The binder covered a face of a Bacteroidaceae phage head closure protein where hydrophobic strand residues and a proline-containing loop lay beside several arginines. All structures and changes in binding described here came from computational prediction, not measurement.

Target sequence: MQAGLLRDWVEIQQETVERDQLGGETRKWETILRTRARIQDKSGDLKEENREAVFTAIKNVSIRYRPGITRNMRLAWGGENYRILSIDRNRKNMSWDIKCELINE

Starting binder, an antibody Fv: VH: QVQLVQSGAEVKKPGSSVKVSCKASGGSLSDYPLSWVRQAPGQGLEWMGGILSIPQKTNYAQKFQGRVTITADESTSTAYMELSSLRSEDTAVYYCARVDDGDDDDDDDDDEFKIIWGQGTTVTVSS VL: QSALTQPASVSASPGQSITISCTGTSSDGEEFADVSWYQQHPGKAPKLLIFDDDDRPSGVSHRFSGSKSGNTASLTISGLQAEDEADYYCSSYLNIIKQVFGTGTKVTVL

The two are predicted to dock like this:
């Protein structure tokens, strides 16, 4: 994968559950990887078919292949968090191609 | 091409500590995870822990929690593993290993996935 | 978390094929996935043979193949040769940092 196409920094985050000695649970997202990425909006989603923000909130993210990336993780970029919809191996580019959608809080 | 060069063999007494270094030459520690793996004589590979340098994040195998400390120095491209309260059972070869994806900047077709291993550091714990 | 289970040893004659199993478990947040296989000759560091369950790095003989079904991964060595006599380890990444190795399999070429 050409490094010049990886223009952005993204964070891959995993939810952790911390239990105290009294059995209480704390859930939080922790960054487990910060890496260069190519980020693209899904172009066909901009036709404004009144399918609202869902189409405009989807990103295609390419990062270099690394083992251990799973669907229960999420991406953080640009002050926003994104849910992973799919993770596909691109063998030619030795990359993960990740489809993700903005998480509205 | 990245190479991992480890510090030399060590002989230690029980109860002491050892600190093994792993220097990445021809590259950096960057955003690729680096693992420490040991192998006692005649035994299998045993993951001890790992570090990601950016953000600096560590994870340790439960067996070594409280005795192992893994750090990295980005300015020298060197990772360290320190094991304290040494016992004879800690006699082993200690390896560092890191993902390498061949990230040269101008040729997509040359990218390939590799795991780079250091040459190993023999630590002997004896009285 | 437990080491992945492998048979302790496997032996066969030159030219035969062998299969080494690697059994793991999946639980919430930690999944038996992204399996790698390593070959280790005595006194040497391990060498990667297979990653991402079935992918082979360049320079590794096509005689080595990987597969995975459910919680069992397999390494197959076809056309067994004397230099294949070594220890073999599977490994799984539980997340980007956290890794687990199998118990190891000694392959003997008769």
């Amino acid at each position: 994968m050409q490094a010049g196409l990886l223009r952005d920094w993204v964070e891959i985050q995993q939810e952790t559950v911390e239990r105290d000695q009294l059995g209480g649970e704390t859930r939080k997202w922790e960054t487990i990887l910060r890496t260069r990425a190519r980020i693209q909006d899904k172009s066909g989603d901009l036709k404004e078919e009144n399918r609202e923000a869902v189409f405009t909130a989807i990103k295609n993210v390419s990062i270099r292949y690394r083992p251990g990336i799973t669907r229960n993780m999420r991406l953080a970029w640009g002050g926003e968090n994104y849910r992973i919809l799919s993770i596909d191996r691109n063998r030619k580019n030795m990359s993960w191609d990740i489809k993700c959608e903005l998480i509205n809080e | 091409q990245v190479q991992l060069v480890q510090s030399g063999a060590e002989v230690k007494k029980p109860g002491s500590s050892v600190k093994v270094s792993c220097k990445a030459s021809g590259g950096s520690l960057s955003d690729y995870p680096l693992s420490w793996v040991r192998q006692a004589p005649g035994q299998g590979l045993e993951w001890m822990g790992g570090i990601l340098s950016i953000p600096q994040k560590t994870n340790y195998a439960q067996k070594f929690q409280g005795r192992v400390t893994i750090t990295a120095d980005e300015s020298t491209s060197t990772a360290y593993m320190e094991l304290s309260s040494l016992r004879s059972e800690d006699t082993a070869v200690y390896y560092c290993a890191r993902v390498d994806d061949g990230d040269d900047d101008d040729d997509d077709d040359d990218d390939e996935f590799k795991i780079i291993w250091g040459q190993g550091t023999t630590v002997t714990v004896s009285s | 978390q437990s080491a992945l289970t492998q048979p302790a040893s496997v032996s066969a004659s030159p030219g035969q094929s062998i299969t080494i199993s690697c059994t793991g478990t999946s639980s919430d947040g930690e999944e038996f996935a992204d399996v790698s296989w390593y070959q280790q000759h005595p006194g040497k560091a391990p060498k990667l043979l297979i990653f991402d369950d079935d992918d082979r790095p360049s320079g590794v003989s096509h005689r080595f193949s990987g597969s995975k079904s459910g919680n069992t991964a397999s390494l197959t060595i076809s056309g067994l040769q004397a230099e294949d006599e070594a220890d073999y380890y599977c490994s799984s990444y539980l997340n980007i940092i956290k890794q687990v190795f199998g118990t190891g399999t000694k392959v003997t070429v008769l």

Heavy-chain residues carry H:, light-chain residues L:, and target residues no prefix. Numbering is sequential along each chain rather than by an antibody scheme.

Step 1 put asparagine in place of H:Asp31, which lay against Thr35, and leucine in place of L:Asp34, which touched Pro67 and hydrogen-bonded to Tyr65 and the Gly68 backbone. The complex was predicted to form less readily. The asparagine's backbone bonded to Arg66, and the leucine met Pro67 and Trp96, perhaps too little to repay two lost hydrogen bonds.

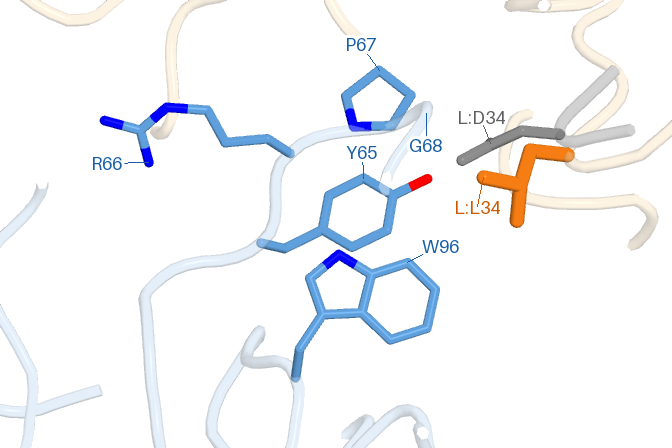
Leucine in place of L:Asp34 near Tyr65, Pro67 and Trp96, with the old side chain gray, the new one orange and target residues blue. These views use one predicted model apiece and draw its polar contacts as dashes; the text follows the consensus of the predictions, so the two can differ.

Step 2 put glutamate in place of H:Tyr32, leucine in place of both H:Ile54 and H:Asp108, and glycine in place of H:Phe113. The tyrosine had grazed Arg64 and Arg66, the isoleucine touched Arg34, the aspartate had no steady partner, and the phenylalanine covered Tyr65, Pro67 and Met94. With these applied, modelled binding was reduced. H:Glu32 paired with both arginines and H:Leu54 reached Trp9, but glycine left the aromatic site nearly empty, probably the greater cost.

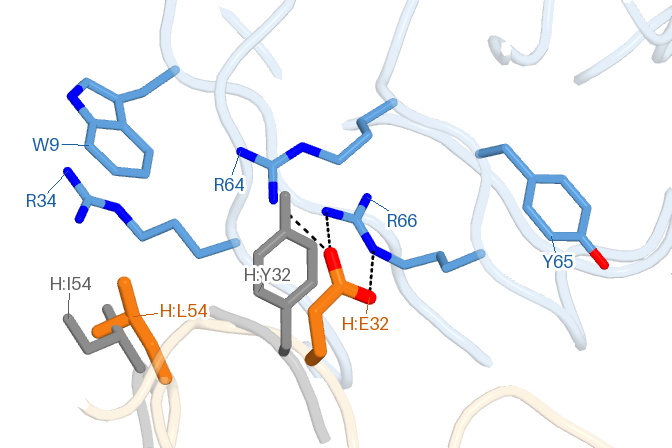
Glutamate in place of H:Tyr32 and leucine in place of H:Ile54, near Trp9, Arg34, Arg64 and Arg66.

Step 3 put aspartate in place of H:Leu52 (against Leu33), leucine in place of H:Asp101 (salt-bridged to Arg64), methionine in place of L:Tyr93 (against Pro67) and phenylalanine in place of L:Ile96 (among Ile12, Ile32, Leu33 and Ile69). Predicted affinity fell sharply. No reliable pose emerged, though a charge beside Leu33 and a lost salt bridge were plausible liabilities.

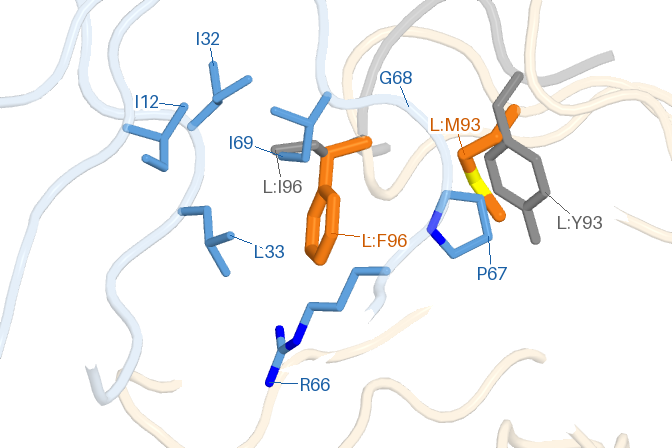
Phenylalanine in place of L:Ile96 and methionine in place of L:Tyr93, near Ile32, Leu33, Pro67 and Ile69.

Step 4 put histidine in place of H:Asp106, which had no lasting contact, and leucine in place of L:Gly29, which brushed Gln14 and Asn72. The variant was expected to bind about as well as the best design so far. Neither new residue engaged the target steadily, which probably explained the indifference. The starting design was retained.

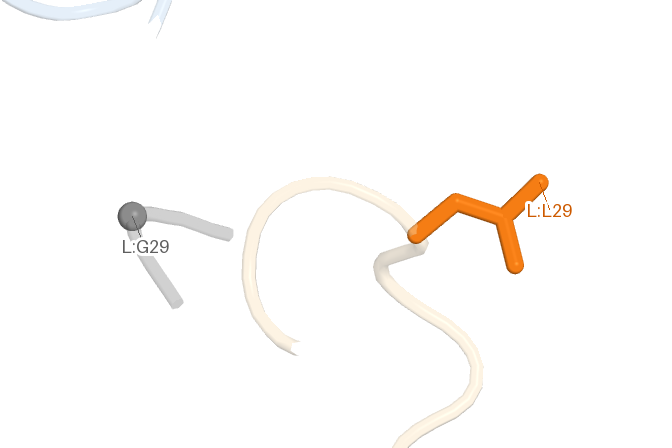
Leucine in place of L:Gly29, with the old binder laid onto the new pose and no target residue close enough to draw.

Step 5 put lysine in place of the unengaged H:Asp108, leucine in place of L:Asp34 (bonded to Tyr65 and Gly68), glutamate in place of L:Asp54 (paired with Arg91) and proline in place of L:Tyr93 (against Pro67). The binder was expected to hold far less tightly. Its placement was too uncertain to show why, but two neighbours of Pro67 had changed together.

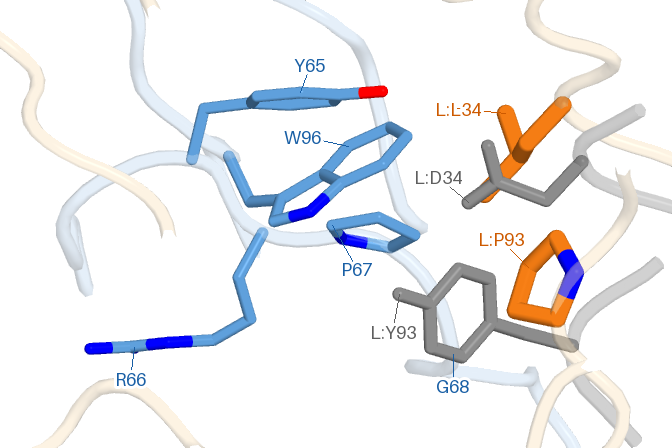
Leucine in place of L:Asp34 and proline in place of L:Tyr93, near Tyr65, Pro67 and Gly68.

Step 6 put phenylalanine in place of H:Asp105, which skimmed Gln2, and glutamine in place of H:Phe113, which covered Tyr65, Pro67 and Met94. The modelled complex formed much less readily. There was no dependable pose, but as in step 2, the ring at H:113 had gone, suggesting that it mattered.

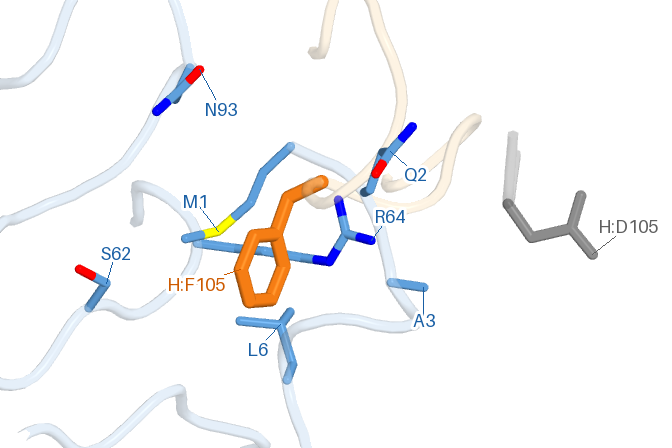
Phenylalanine in place of H:Asp105, laid onto the earlier design's pose near Met1, Gln2 and Arg64.

Step 7 put arginine in place of H:Lys57, salt-bridged to Glu30, and tryptophan in place of H:Phe113, on Tyr65, Pro67 and Met94. Predicted binding was enhanced, making this the best design so far. Arginine kept the salt bridge, bonded to the Thr31 backbone and lay against Ile32, while tryptophan covered Tyr65 and Met94. Each preserved the old chemistry in a larger side chain, and either could have supplied the gain.

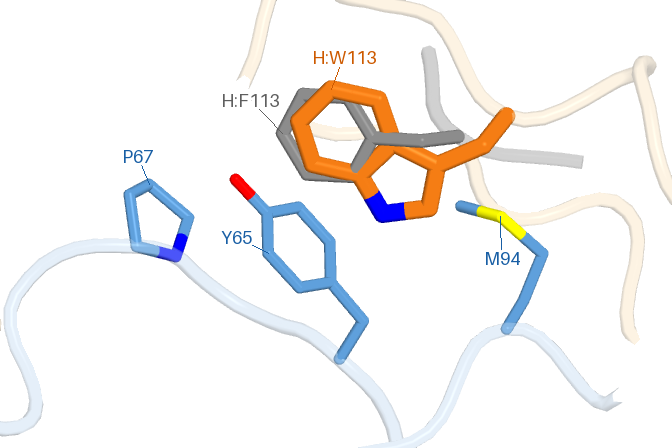
Tryptophan in place of H:Phe113, near Tyr65, Pro67 and Met94.

Step 8 put threonine in place of H:Asp31 (now bonded to Thr35, Arg64 and Arg66), phenylalanine in place of H:Leu52 (against Leu33), glutamine in place of H:Asp103 (grazing Arg64) and tryptophan in place of L:Asp34 (on Pro67 and Gly68). Computed affinity dropped steeply against the step 7 design. Without a credible pose, lost charge pairing and crowding by the rings remained guesses.

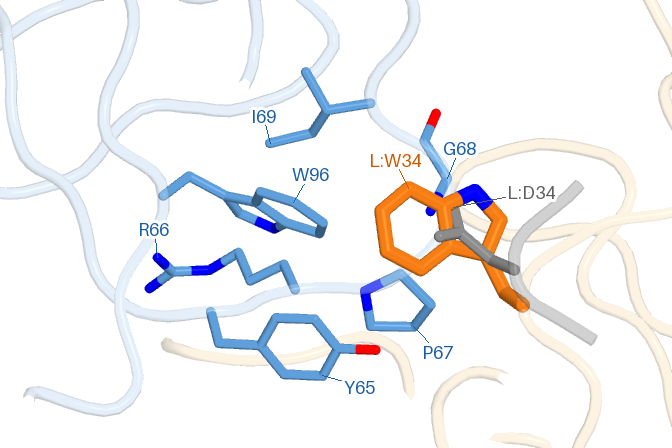
Tryptophan in place of L:Asp34, near Pro67, Gly68 and Trp96.

Step 9 put valine in place of L:Asp52, which touched Tyr65 and paired with Arg89, and tyrosine in place of L:Asp54, which paired with Arg91. The variant was predicted to bind far less tightly. Valine still touched Tyr65 and Arg89, and tyrosine hydrogen-bonded to Arg91, but both salt bridges were gone. These arginines apparently needed opposite charge more than contact.

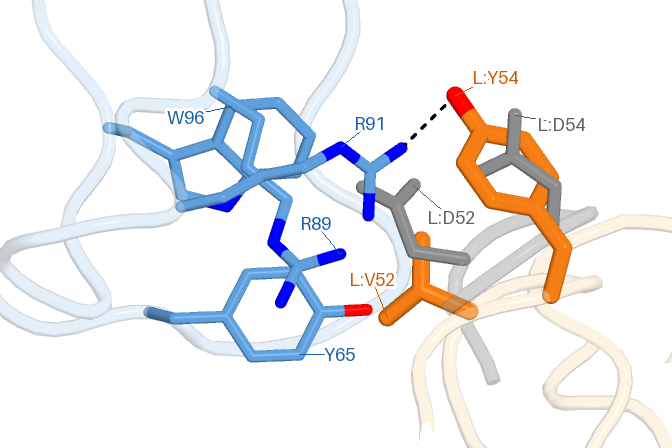
Valine in place of L:Asp52 and tyrosine in place of L:Asp54, near Tyr65, Arg89 and Arg91.

Step 10 put proline in place of L:Tyr93, against Pro67, and glutamine in place of L:Ile96, among Ile32, Leu33 and Ile69. Much weaker binding was expected. Proline still met Pro67, but glutamine bonded to the Gly68 backbone instead of covering the hydrophobic cluster. The pose shifted and H:Arg57 lost Glu30, suggesting that an anchor had been removed.

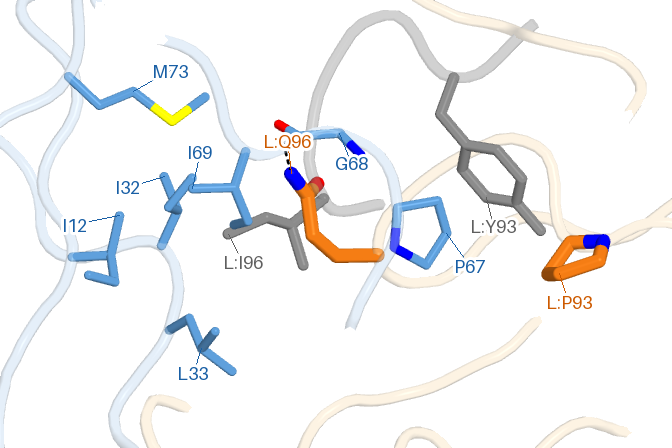
Glutamine in place of L:Ile96 and proline in place of L:Tyr93, near Ile32, Leu33, Pro67 and Ile69.

Step 11 put asparagine in place of H:Asp31, bonded to Thr35, Arg64 and Arg66, and glutamine in place of H:Val99, which had no steady contact. The complex was predicted to form more readily, and both mutations were carried forward. Asparagine traded salt bridges for hydrogen bonds to the Arg34 backbone and Arg66, while the longer glutamine reached Pro67. Asparagine had also appeared in step 1, so its partner mutation or the changed background may have decided the result.

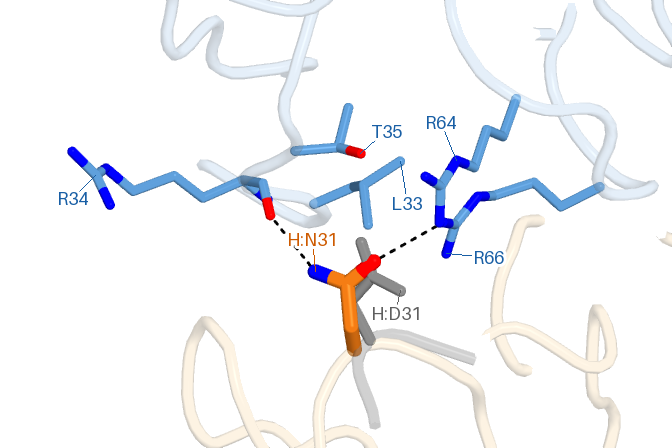
Asparagine in place of H:Asp31, near Arg34, Thr35, Arg64 and Arg66.

Step 12 put glutamine in place of L:Asp52, beside Tyr65 and paired with Arg89, and arginine in place of L:Tyr93, against Pro67. Modelled binding was greatly reduced. No trustworthy pose resulted, but losing an acid and adding a base probably suited this arginine-rich face poorly.

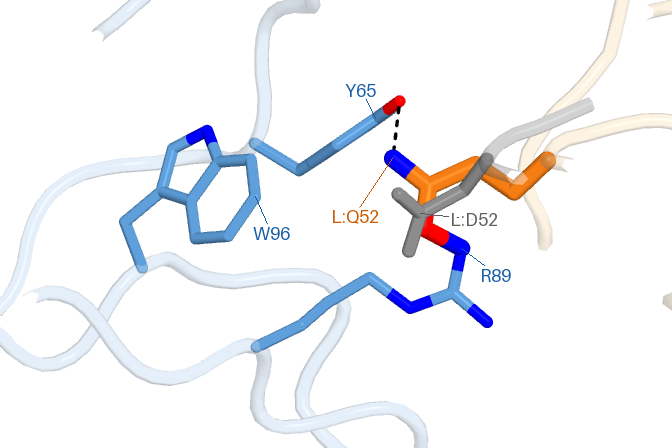
Glutamine in place of L:Asp52, near Tyr65, Arg89 and Trp96.

Step 13 put valine in place of H:Leu52 (against Leu33), threonine in place of H:Asp103 (now paired with Arg64), and glutamate in place of both L:Asp54 (paired with Arg91) and L:Ile96 (among Ile32, Leu33 and Ile69). Predicted affinity decreased greatly. The pose was unresolved, though a charge in the hydrophobic cluster was a likely cause.

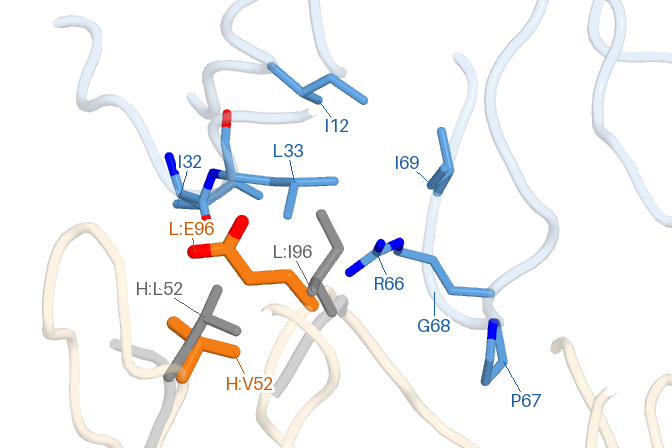
Glutamate in place of L:Ile96 and valine in place of H:Leu52, laid onto the earlier design's pose near Ile32, Leu33 and Ile69.

Step 14 put valine in place of H:Leu52 (against Leu33), leucine in place of H:Pro55 (along Thr31 to Leu33), asparagine in place of H:Asp101 (paired with Arg64) and tyrosine in place of L:Asp34 (on Pro67 and Gly68). The variant was expected to bind more tightly than the step 11 design and was kept. Valine only grazed Ile32, but leucine extended to Arg34, and asparagine stayed against Arg64 while bonding to the Tyr65 backbone. Tyrosine covered Pro67 to Ile69 and Trp96 and bonded to the Ile69 backbone. It may have combined packing and hydrogen bonding as leucine and tryptophan had not, although no variant isolated it.

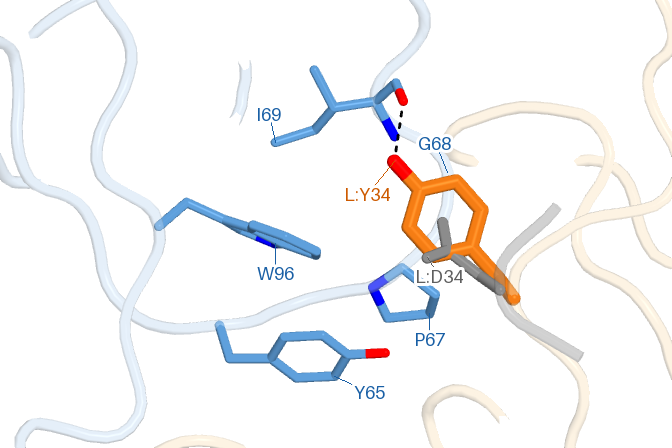
Tyrosine in place of L:Asp34, near Pro67, Gly68, Ile69 and Trp96.

The best design overall combined steps 7, 11 and 14, and was predicted to bind far better than the start, with a confidently modelled interface.

Final sequence: VH: QVQLVQSGAEVKKPGSSVKVSCKASGGSLSNYPLSWVRQAPGQGLEWMGGIVSILQRTNYAQKFQGRVTITADESTSTAYMELSSLRSEDTAVYYCARQDNGDDDDDDDDDEWKIIWGQGTTVTVSS VL: QSALTQPASVSASPGQSITISCTGTSSDGEEFAYVSWYQQHPGKAPKLLIFDDDDRPSGVSHRFSGSKSGNTASLTISGLQAEDEADYYCSSYLNIIKQVFGTGTKVTVL

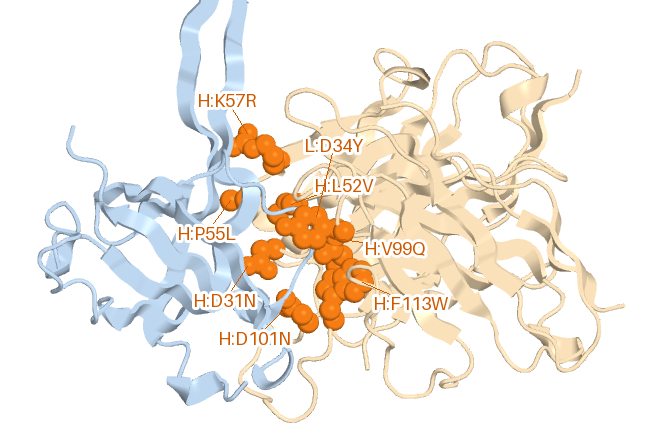
The whole final complex, with the target pale blue, the binder pale orange and side chains differing from the start as orange spheres.

The predictions favored aromatics around Tyr65 and Pro67, supplied by H:Trp113, L:Tyr34, L:Phe51 and L:Tyr93, and aliphatic side chains at L:96 and H:55 against Ile32 and Leu33. They favored aspartates at L:52, L:54 and L:55 facing Arg89 and Arg91, and arginine at H:57 facing Glu30. Neutral amides served at H:31, H:99 and H:101, so not every acid near an arginine was needed. Since mutations always came in groups, these preferences were inferences. The changes to avoid, by the same predictions, were removing the ring at H:113 or L:93, making L:96 polar, and neutralizing the light-chain acids facing Arg89 and Arg91.